Editing a helical minibinder against glycine cleavage system H protein

Target, the glycine cleavage system H protein of Chromobacterium violaceum: MSNIPAELKYVDSHEWLRLEADGSVTVGITAHAQELLGDIVFVELPKVGASLAKDEQAGVVESVKAASDVYCPIAGEVLAVNEELEGEPELANSDPYGDGWFFKIKPANAADLNGLMDAAAYAKEIGA

Starting binder, 64 residues: PSEEERLIALYVRHLLTARRLMVAAREEEKAGNYEEARRLDRLYGHTMPMARRARRRIDAIEAQ

Predicted starting complex, target first:
């Protein structure tokens, strides 16, 4: 059973989003996503300063079993990327909601988060 | 080893090389060594297609 933190927002491509106190939004992949992928060997993250449209491809995750694109579910500008994750991709397996975060954006409109799934909706989406 | 096992090993080898190049390029850029960072980024650009090609062949085998 995948851990699905109650305070986050989710999408069906298995990204999670956290609204931070400073108004930024942190993005990563869910515990369910990393279970499906298995051992992650490589991640490619967006460039700091890039402007991403809603649902634009922001990066790639490669595992022994599979490759998957990572999307940015809401429009925004990339403020930071997790450089530790680039050198240690297994953080996405071991700590997907913490040290395994992928990138941080300044959202074009913070209200865009309201259209995303909450934890209960995501749990239903993945059959949890 | 089977063809699939050989392709998986090749895929992982290219990914690990690409990871090292990406990290090194970022470190050189932070140090202000922009010409070296660009050289490493070009090597990264040659390595990733090899990893993707190996992945496509693995996927084709697994789809049979």
């Amino acid at each position: 059973m995948s851990n699905i933190p109650a305070e986050l927002k989710y999408v069906d491509s298995h990204e999670w989003l956290r609204l931070e106190a400073d108004g930024s939004v942190t993005v990563g992949i869910t515990a369910h996503a990393q279970e499906l992928l298995g051992d992650i060997v490589f991640v490619e993250l967006p460039k700091v300063g890039a402007s991403l449209a809603k649902d634009e491809q922001a990066g790639v995750v490669e595992s022994v079993k599979a490759a998957s694109d990572v999307y940015c579910p809401i429009a925004g500008e990339v403020l930071a990327v997790n450089e530790e994750l680039e050198g240690e991709p297994e953080l996405a397996n071991s700590d997907p909601y913490g040290d395994g975060w992928f990138f941080k954006i300044k959202p074009a409109n913070a209200a865009d988060l309201n259209g995303l799934m909450d934890a209960a909706a995501y749990a239903k989406e993945i059959g949890a | 080893p089977s063809e699939e096992e050989r392709l998986i090993a090749l895929y992982v080898r290219h990914l690990l090389t690409a990871r090292r190049l990406m990290v090194a390029a970022r470190e050189e850029e932070k140090a202000g060594n922009y010409e070296e960072a660009r050289r490493l980024d070009r090597l990264y650009g040659h390595t990733m297609p090899m990893a993707r090609r190996a992945r496509r062949r693995i996927d084709a085998i697994e789809a049979q």

The site on the target combines strand residues, among them Val41, Phe42, Glu44 and Glu62, a loop at Val64 and Lys65, and a helical stretch that includes Glu83, Glu86 and Pro89. It offers hydrophobic side chains amid many acidic ones. All structures here are computed, and every statement about binding is a prediction drawn from the modeled interface, with nothing measured.

The starting binder meets this surface with two helices. On the first, Tyr11 hydrogen-bonds to the target's Glu62, while Leu15, Leu16 and Met22 lie against the patch around Val41 and Phe42. Arg19 reaches the backbone of Val41, Arg26 forms salt bridges with Glu83 and Glu86, and Lys30 pairs with Glu83. On the second helix, Tyr44 and Met48 rest on Phe42, Tyr44 also hydrogen-bonds to the target's Glu44, and Arg55 reaches the backbone of the loop. Each variant is built on and compared with the parent, meaning the best design up to that point. Edits always refer to binder residues.

M50I is predicted to boost binding. Position 50 lies on the second helix, and neither methionine nor isoleucine keeps up a contact with the target there, so the interface contacts do not explain the gain. A less flexible hydrophobic side chain may suit the binder's own packing, but that is a guess. The variant becomes the parent.

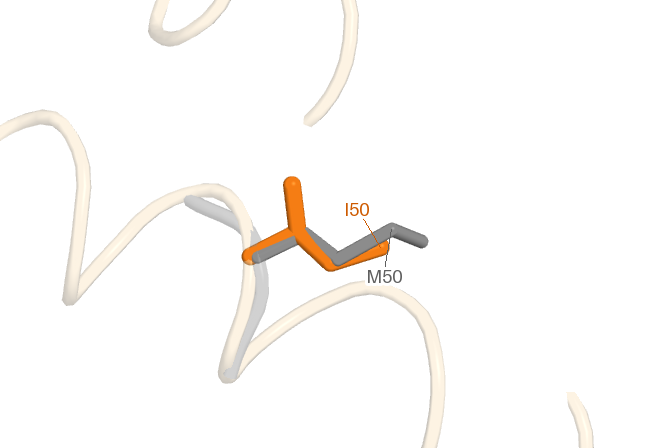
M50I, with no target residue near enough to draw; in the close-ups the old side chain is gray, the new one orange and target residues blue. In every panel, a dashed line is a polar contact in that particular model; the description keeps to bonds found in a majority of the models.

With R19S+R26N, predicted affinity falls sharply. In the parent, Arg19 hydrogen-bonds to the backbone of the target's Val41 and lies against Glu86 and Pro89, while Arg26 pairs with Glu83 and Glu86. The variant cannot be placed reliably on the target. Serine and asparagine are short and neutral, so they probably supply neither the reach nor the charge that this acidic surface invites, though the loss cannot be divided between them. Both arginines stay.

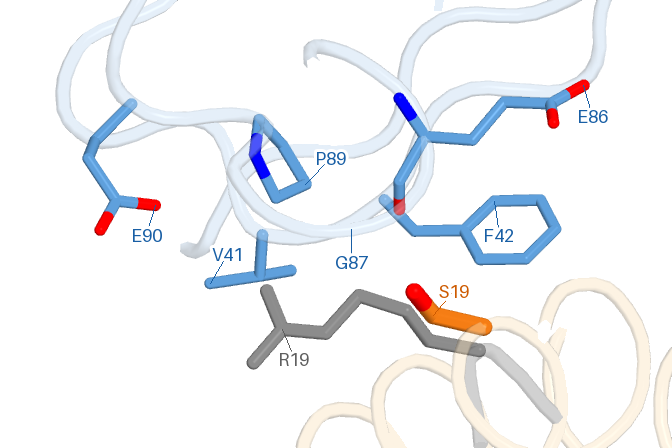
R19S overlaid on the parent's pose, with the target's Val41, Phe42, Glu86 and Pro89.

L43I+R57E is predicted to be helpful. Both positions are on the second helix, and neither engages the target consistently before or after. One edit reshapes a hydrophobic side chain and the other reverses a charge, but the contacts offer no explanation and neither edit can be credited alone. The pair joins M50I in the parent.

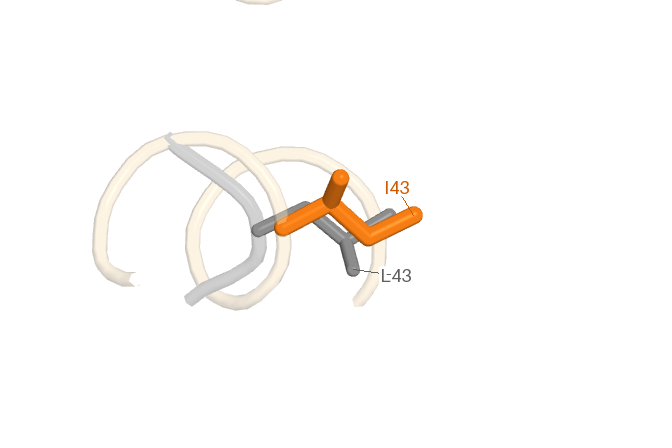
L43I, with no target residue close enough to be drawn.

R55T is predicted to diminish binding greatly. The binder's Arg55 donates hydrogen bonds to the backbone of Val64 and Lys65 and lies along the target's Ala66 and Ala67. With threonine, the model finds no dependable binding arrangement. Threonine can donate a hydrogen bond too, but its hydroxyl sits close to the helix and probably falls well short of the loop. The edit is dropped.

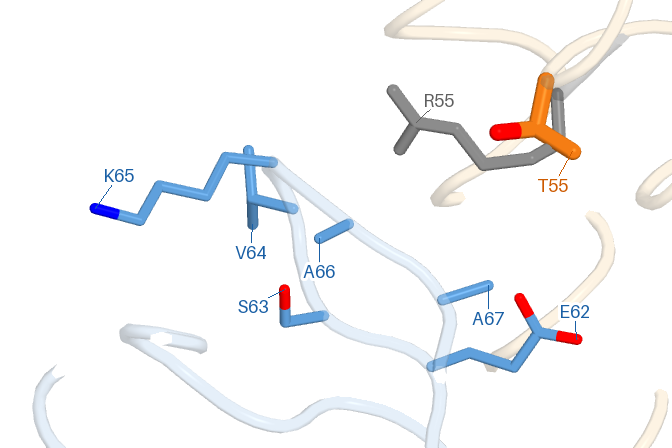
R55T overlaid on the parent's pose, with the target's Val64, Lys65, Ala66 and Ala67.

For R52I, predicted affinity drops steeply. In this parent, Arg52 on the second helix forms a salt bridge with the target's Glu44. Isoleucine has no charge to offer that carboxylate, and the placement of the whole binder becomes uncertain. The result suggests that a positive side chain is useful at this acidic edge of the site, and Arg52 is retained.

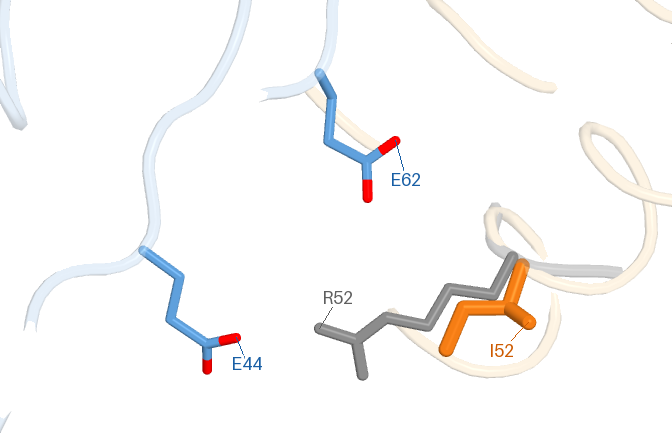
R52I overlaid on the parent's pose, with the target's Glu44 and Glu62.

M22D+R52E is predicted to be very harmful. The binder's Met22 had rested against Phe42 and Glu86, and Arg52 had paired with the target's Glu44; the variant yields no trustworthy pose. Each edit puts a carboxylate near a target glutamate, and aspartate also takes away a hydrophobic partner for Phe42. Repulsion is a reasonable inference. Since replacing Arg52 was already costly by itself, this variant says little about position 22 alone. Neither edit is kept.

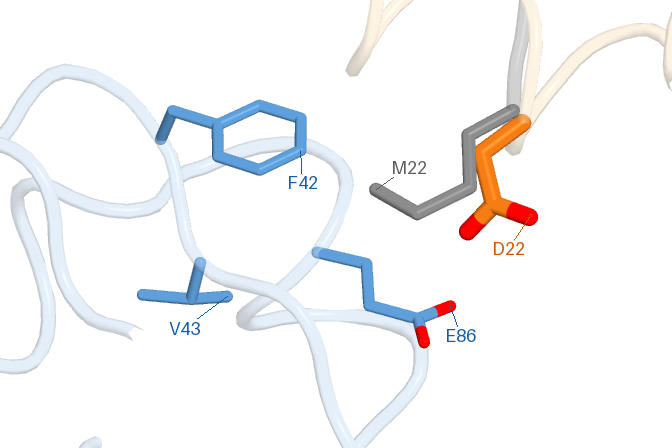
M22D overlaid on the parent's pose, with the target's Phe42, Val43 and Glu86.

Predicted affinity falls a long way with R26H+K30Y. Arg26 and Lys30, a turn apart on the first helix, both form salt bridges with the target's Glu83, and Arg26 also pairs with Glu86. The variant is modeled in a different pose, where neither histidine nor tyrosine holds a contact with the target. These largely neutral rings seem to be poor substitutes for flexible cations, although their separate effects are unknown. The parent stands.

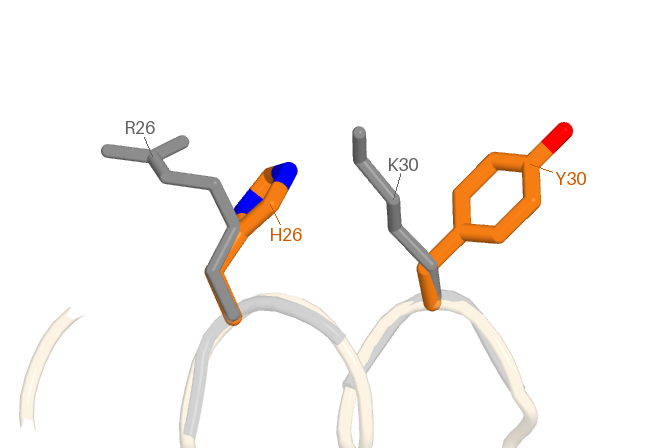
R26H+K30Y, with the earlier binder overlaid on the variant's pose and no target residue near enough to draw.

R13K is predicted to be harmless, with no clear gain either. Position 13 on the first helix has no lasting target contact with either residue, and the swap preserves its charge. Elsewhere, the binder's Tyr11 loses its close packing against Glu62, apparently at little cost. With no advantage to carry forward, the parent keeps Arg13.

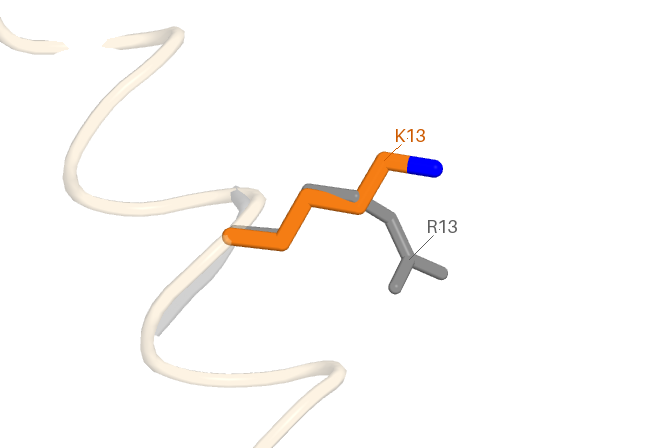
R13K, with no target residue within drawing range.

R55L is predicted to diminish binding severely. Arg55's hydrogen bonds to the backbone of the target's Val64 and Lys65 are beyond leucine, which has no polar group, and no reliable complex emerges. Leucine might have been able to pack near Ala66 and Ala67, but hydrophobic bulk is evidently insufficient. Taken with the threonine variant, this suggests that the position needs both length and a hydrogen-bonding tip. Arg55 remains.

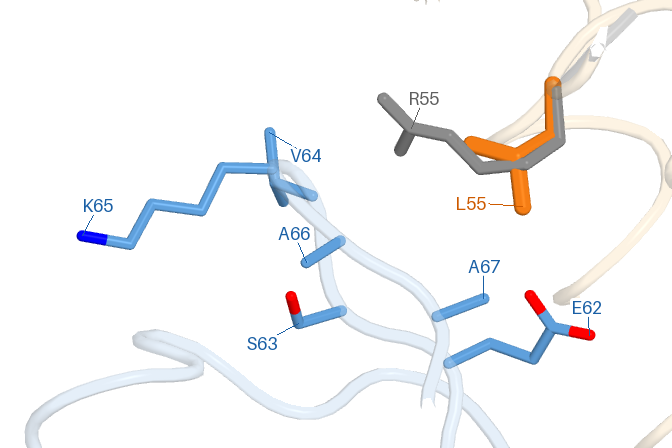
R55L overlaid on the parent's pose, with the target's Val64, Lys65, Ala66 and Ala67.

With R19K, predicted affinity falls markedly. Lysine still lies against the target's Pro89, but the hydrogen bond to the Val41 backbone and the contact with Gly87 are gone. Because the positive charge is preserved, the loss points to something particular to arginine, probably the extra reach and flat, hydrogen-bonding face of its guanidinium group. The edit is set aside.

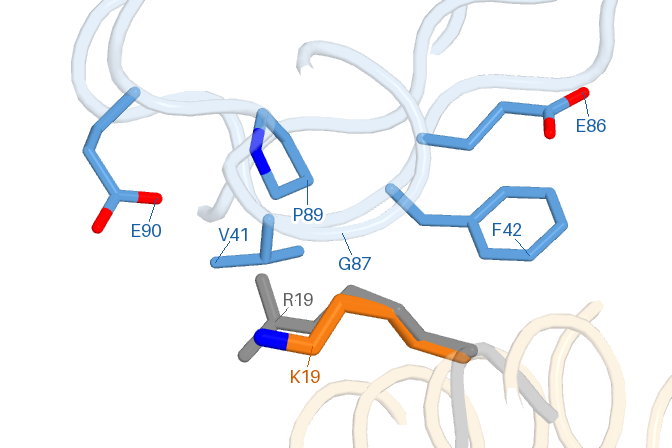
R19K, with the target's Val41, Gly87 and Pro89 among the residues drawn.

M48R is predicted to boost binding strongly. Met48 on the second helix contacts only the target's Phe42. Arginine keeps that contact and adds a salt bridge with Glu62. The packing around Phe42 also shifts, with the binder's Ala18 coming into contact and Met22 losing it. Arginine probably suits this spot because an aromatic ring and a carboxylate are neighbors here: its long side chain can lie on one while its charged end meets the other. This variant becomes the parent.

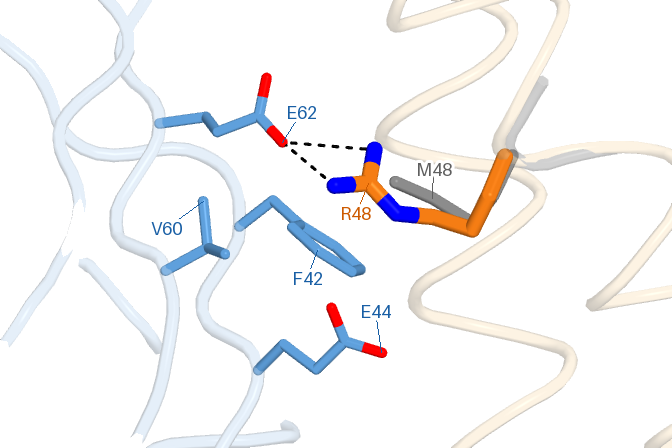
M48R, with the target's Phe42, Glu44, Val60 and Glu62.

R19A is predicted to be highly harmful. Alanine removes the side chain that hydrogen-bonds to the target's Val41 backbone and rests on Pro89, and the model no longer settles on a credible pose. The salt bridge newly supplied by Arg48 does not appear to compensate. As with lysine, the likely problem is a failure to reach the Val41 backbone, so Arg19 is kept.

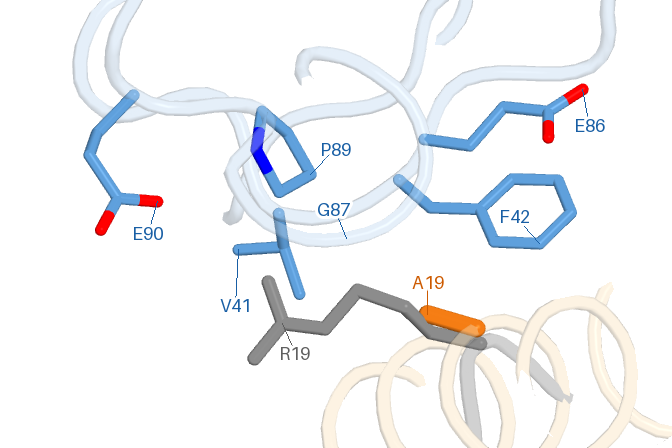
R19A overlaid on the parent's pose, with the target's Val41, Phe42, Glu86 and Pro89.

L16V leaves predicted affinity essentially unchanged. Leu16 on the first helix sits against the target's Val41, whereas the shorter valine only grazes it. The binder's Tyr11 also loses a hydrogen bond to the backbone of Ser63. Neither contact seems decisive, perhaps because Leu15 still covers Val41. The parent continues with leucine.

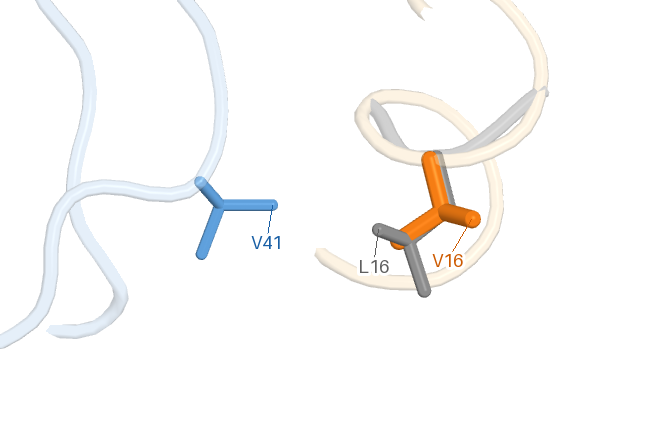
L16V, with the target's Val41.

Y44H+R48M is predicted to diminish binding substantially. The binder's Tyr44 had stacked against Phe42 and hydrogen-bonded to the target's Glu44; histidine makes only a glancing contact with Phe42. Methionine at 48 keeps the Phe42 contact but gives up the salt bridge to Glu62. Other binder residues adjust, as Arg52 pairs with Glu62, Arg19 pairs with Glu90 and Met22 returns to Phe42, yet these gains do not make up the difference. Undoing M48R could account for much of the loss, leaving histidine's share uncertain. Both edits are discarded.

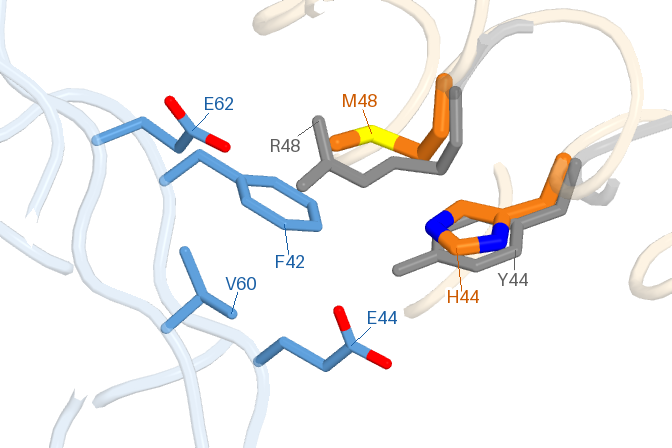
Y44H+R48M, with the target's Phe42, Glu44, Val60 and Glu62.

Predicted affinity falls with Y44N. Asparagine maintains neither tyrosine's contact with the target's Phe42 nor its hydrogen bond to Glu44, although the binder's Met22 regains contact with Phe42. This single edit shows that position 44 contributes in its own right. Tyrosine probably fits because its ring covers a hydrophobic surface while holding a hydroxyl far enough out to meet the carboxylate. It stays in the parent.

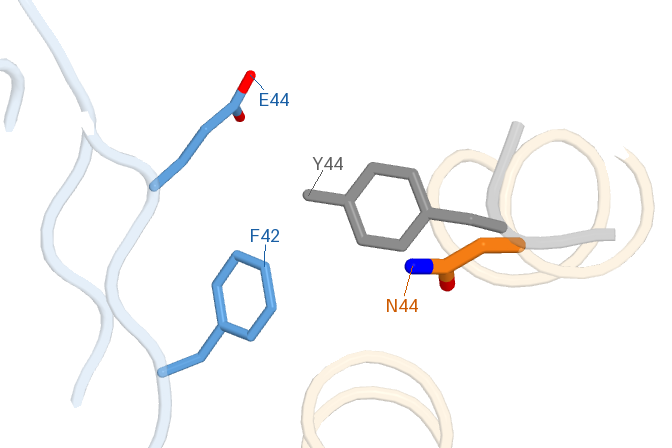
Y44N, with the target's Phe42 and Glu44.

R48M+A54V is predicted to be strongly harmful. Methionine again rests on the target's Phe42 without a bridge to Glu62, and position 54 on the second helix has no regular target contact as alanine or valine. Once more Arg52 pairs with Glu62, Arg19 with Glu90, and Met22 touches Phe42. Meanwhile Tyr11 loses its bond to the Ser63 backbone and Arg55 its contact with Ala66. Losing Arg48 is the likeliest cause, given its earlier effect alone, but valine may contribute. Salt bridges gained elsewhere are evidently no guarantee of a better interface, and the parent is unchanged.

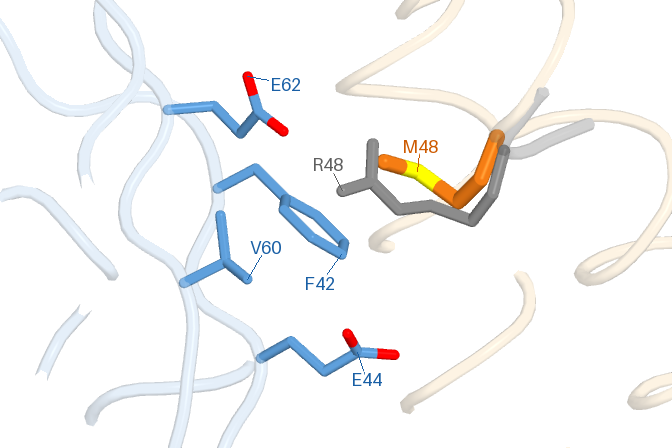
R48M, with the target's Phe42, Glu44, Val60 and Glu62.

Y11N is predicted to diminish binding. Tyr11 on the first helix lies against the target's Glu62 and hydrogen-bonds both to it and to the backbone of Ser63. Asparagine just brushes Glu62, and the binder's Leu16 also loses contact with Val41. A polar group on a short side chain seems unable to replace tyrosine's combination of reach and surface. The edit is not adopted.

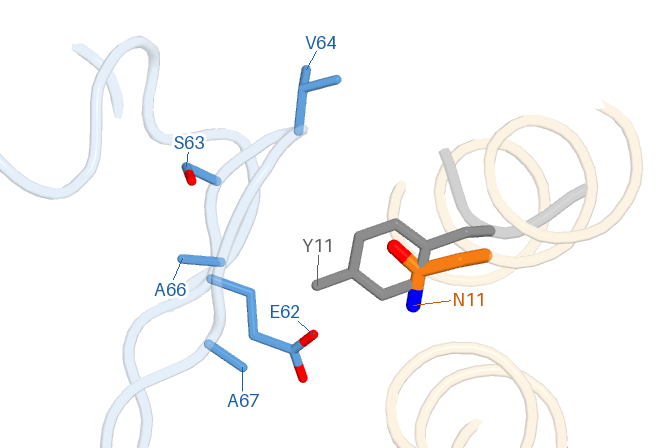
Y11N, with the target's Glu62, Ser63, Val64, Ala66 and Ala67.

The best design overall carries L43I+M48R+M50I+R57E. It is predicted to bind much better than the starting binder, and its interface is modeled with confidence. Only Arg48 among the changed residues makes steady contact with the target.

Final binder: PSEEERLIALYVRHLLTARRLMVAAREEEKAGNYEEARRLDRIYGHTRPIARRARREIDAIEAQ

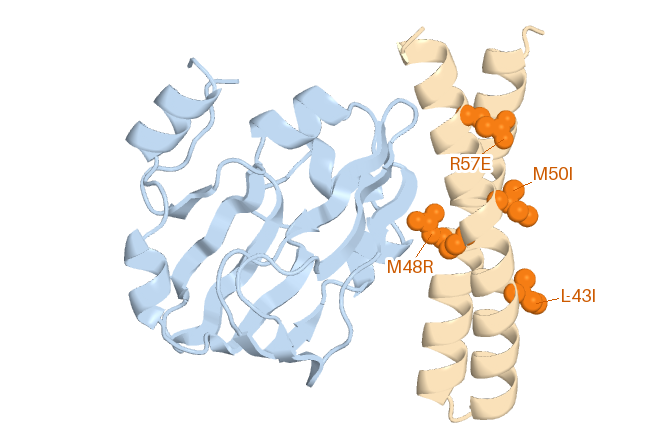
The final complex, with the target in pale blue, the binder in pale orange and side chains that differ from the start as orange spheres.

The predictions favor a binder that covers the target's Val41 and Phe42 and sends long polar side chains to the surrounding glutamates and backbone. Binder Leu15, Leu16 and Ala18 supply hydrophobic cover, with valine tolerated at 16. Arginine is favored at 48, where it joins Phe42 to Glu62, and at 19 and 55, where it reaches the backbone of Val41 and of the Val64 and Lys65 loop. Tyrosines at 11 and 44 combine packing with hydrogen bonds to the target's Glu62 and Glu44. Positive residues also appear worth keeping at 26 and 30, facing the Glu83 and Glu86 patch, on evidence from paired edits, and at 52, although that residue's salt bridge is not a steady feature of the final model.

The predictions argue against shortening these arginines and tyrosines, against treating lysine as equivalent to arginine at 19, and against placing hydrophobic residues at 52 or 55. Acidic residues facing the target's glutamates are probably best avoided too, though the variant with Glu57, away from the interface, is favored. Edits outside the contact surface can raise predicted affinity, but the contacts give no rule for choosing them.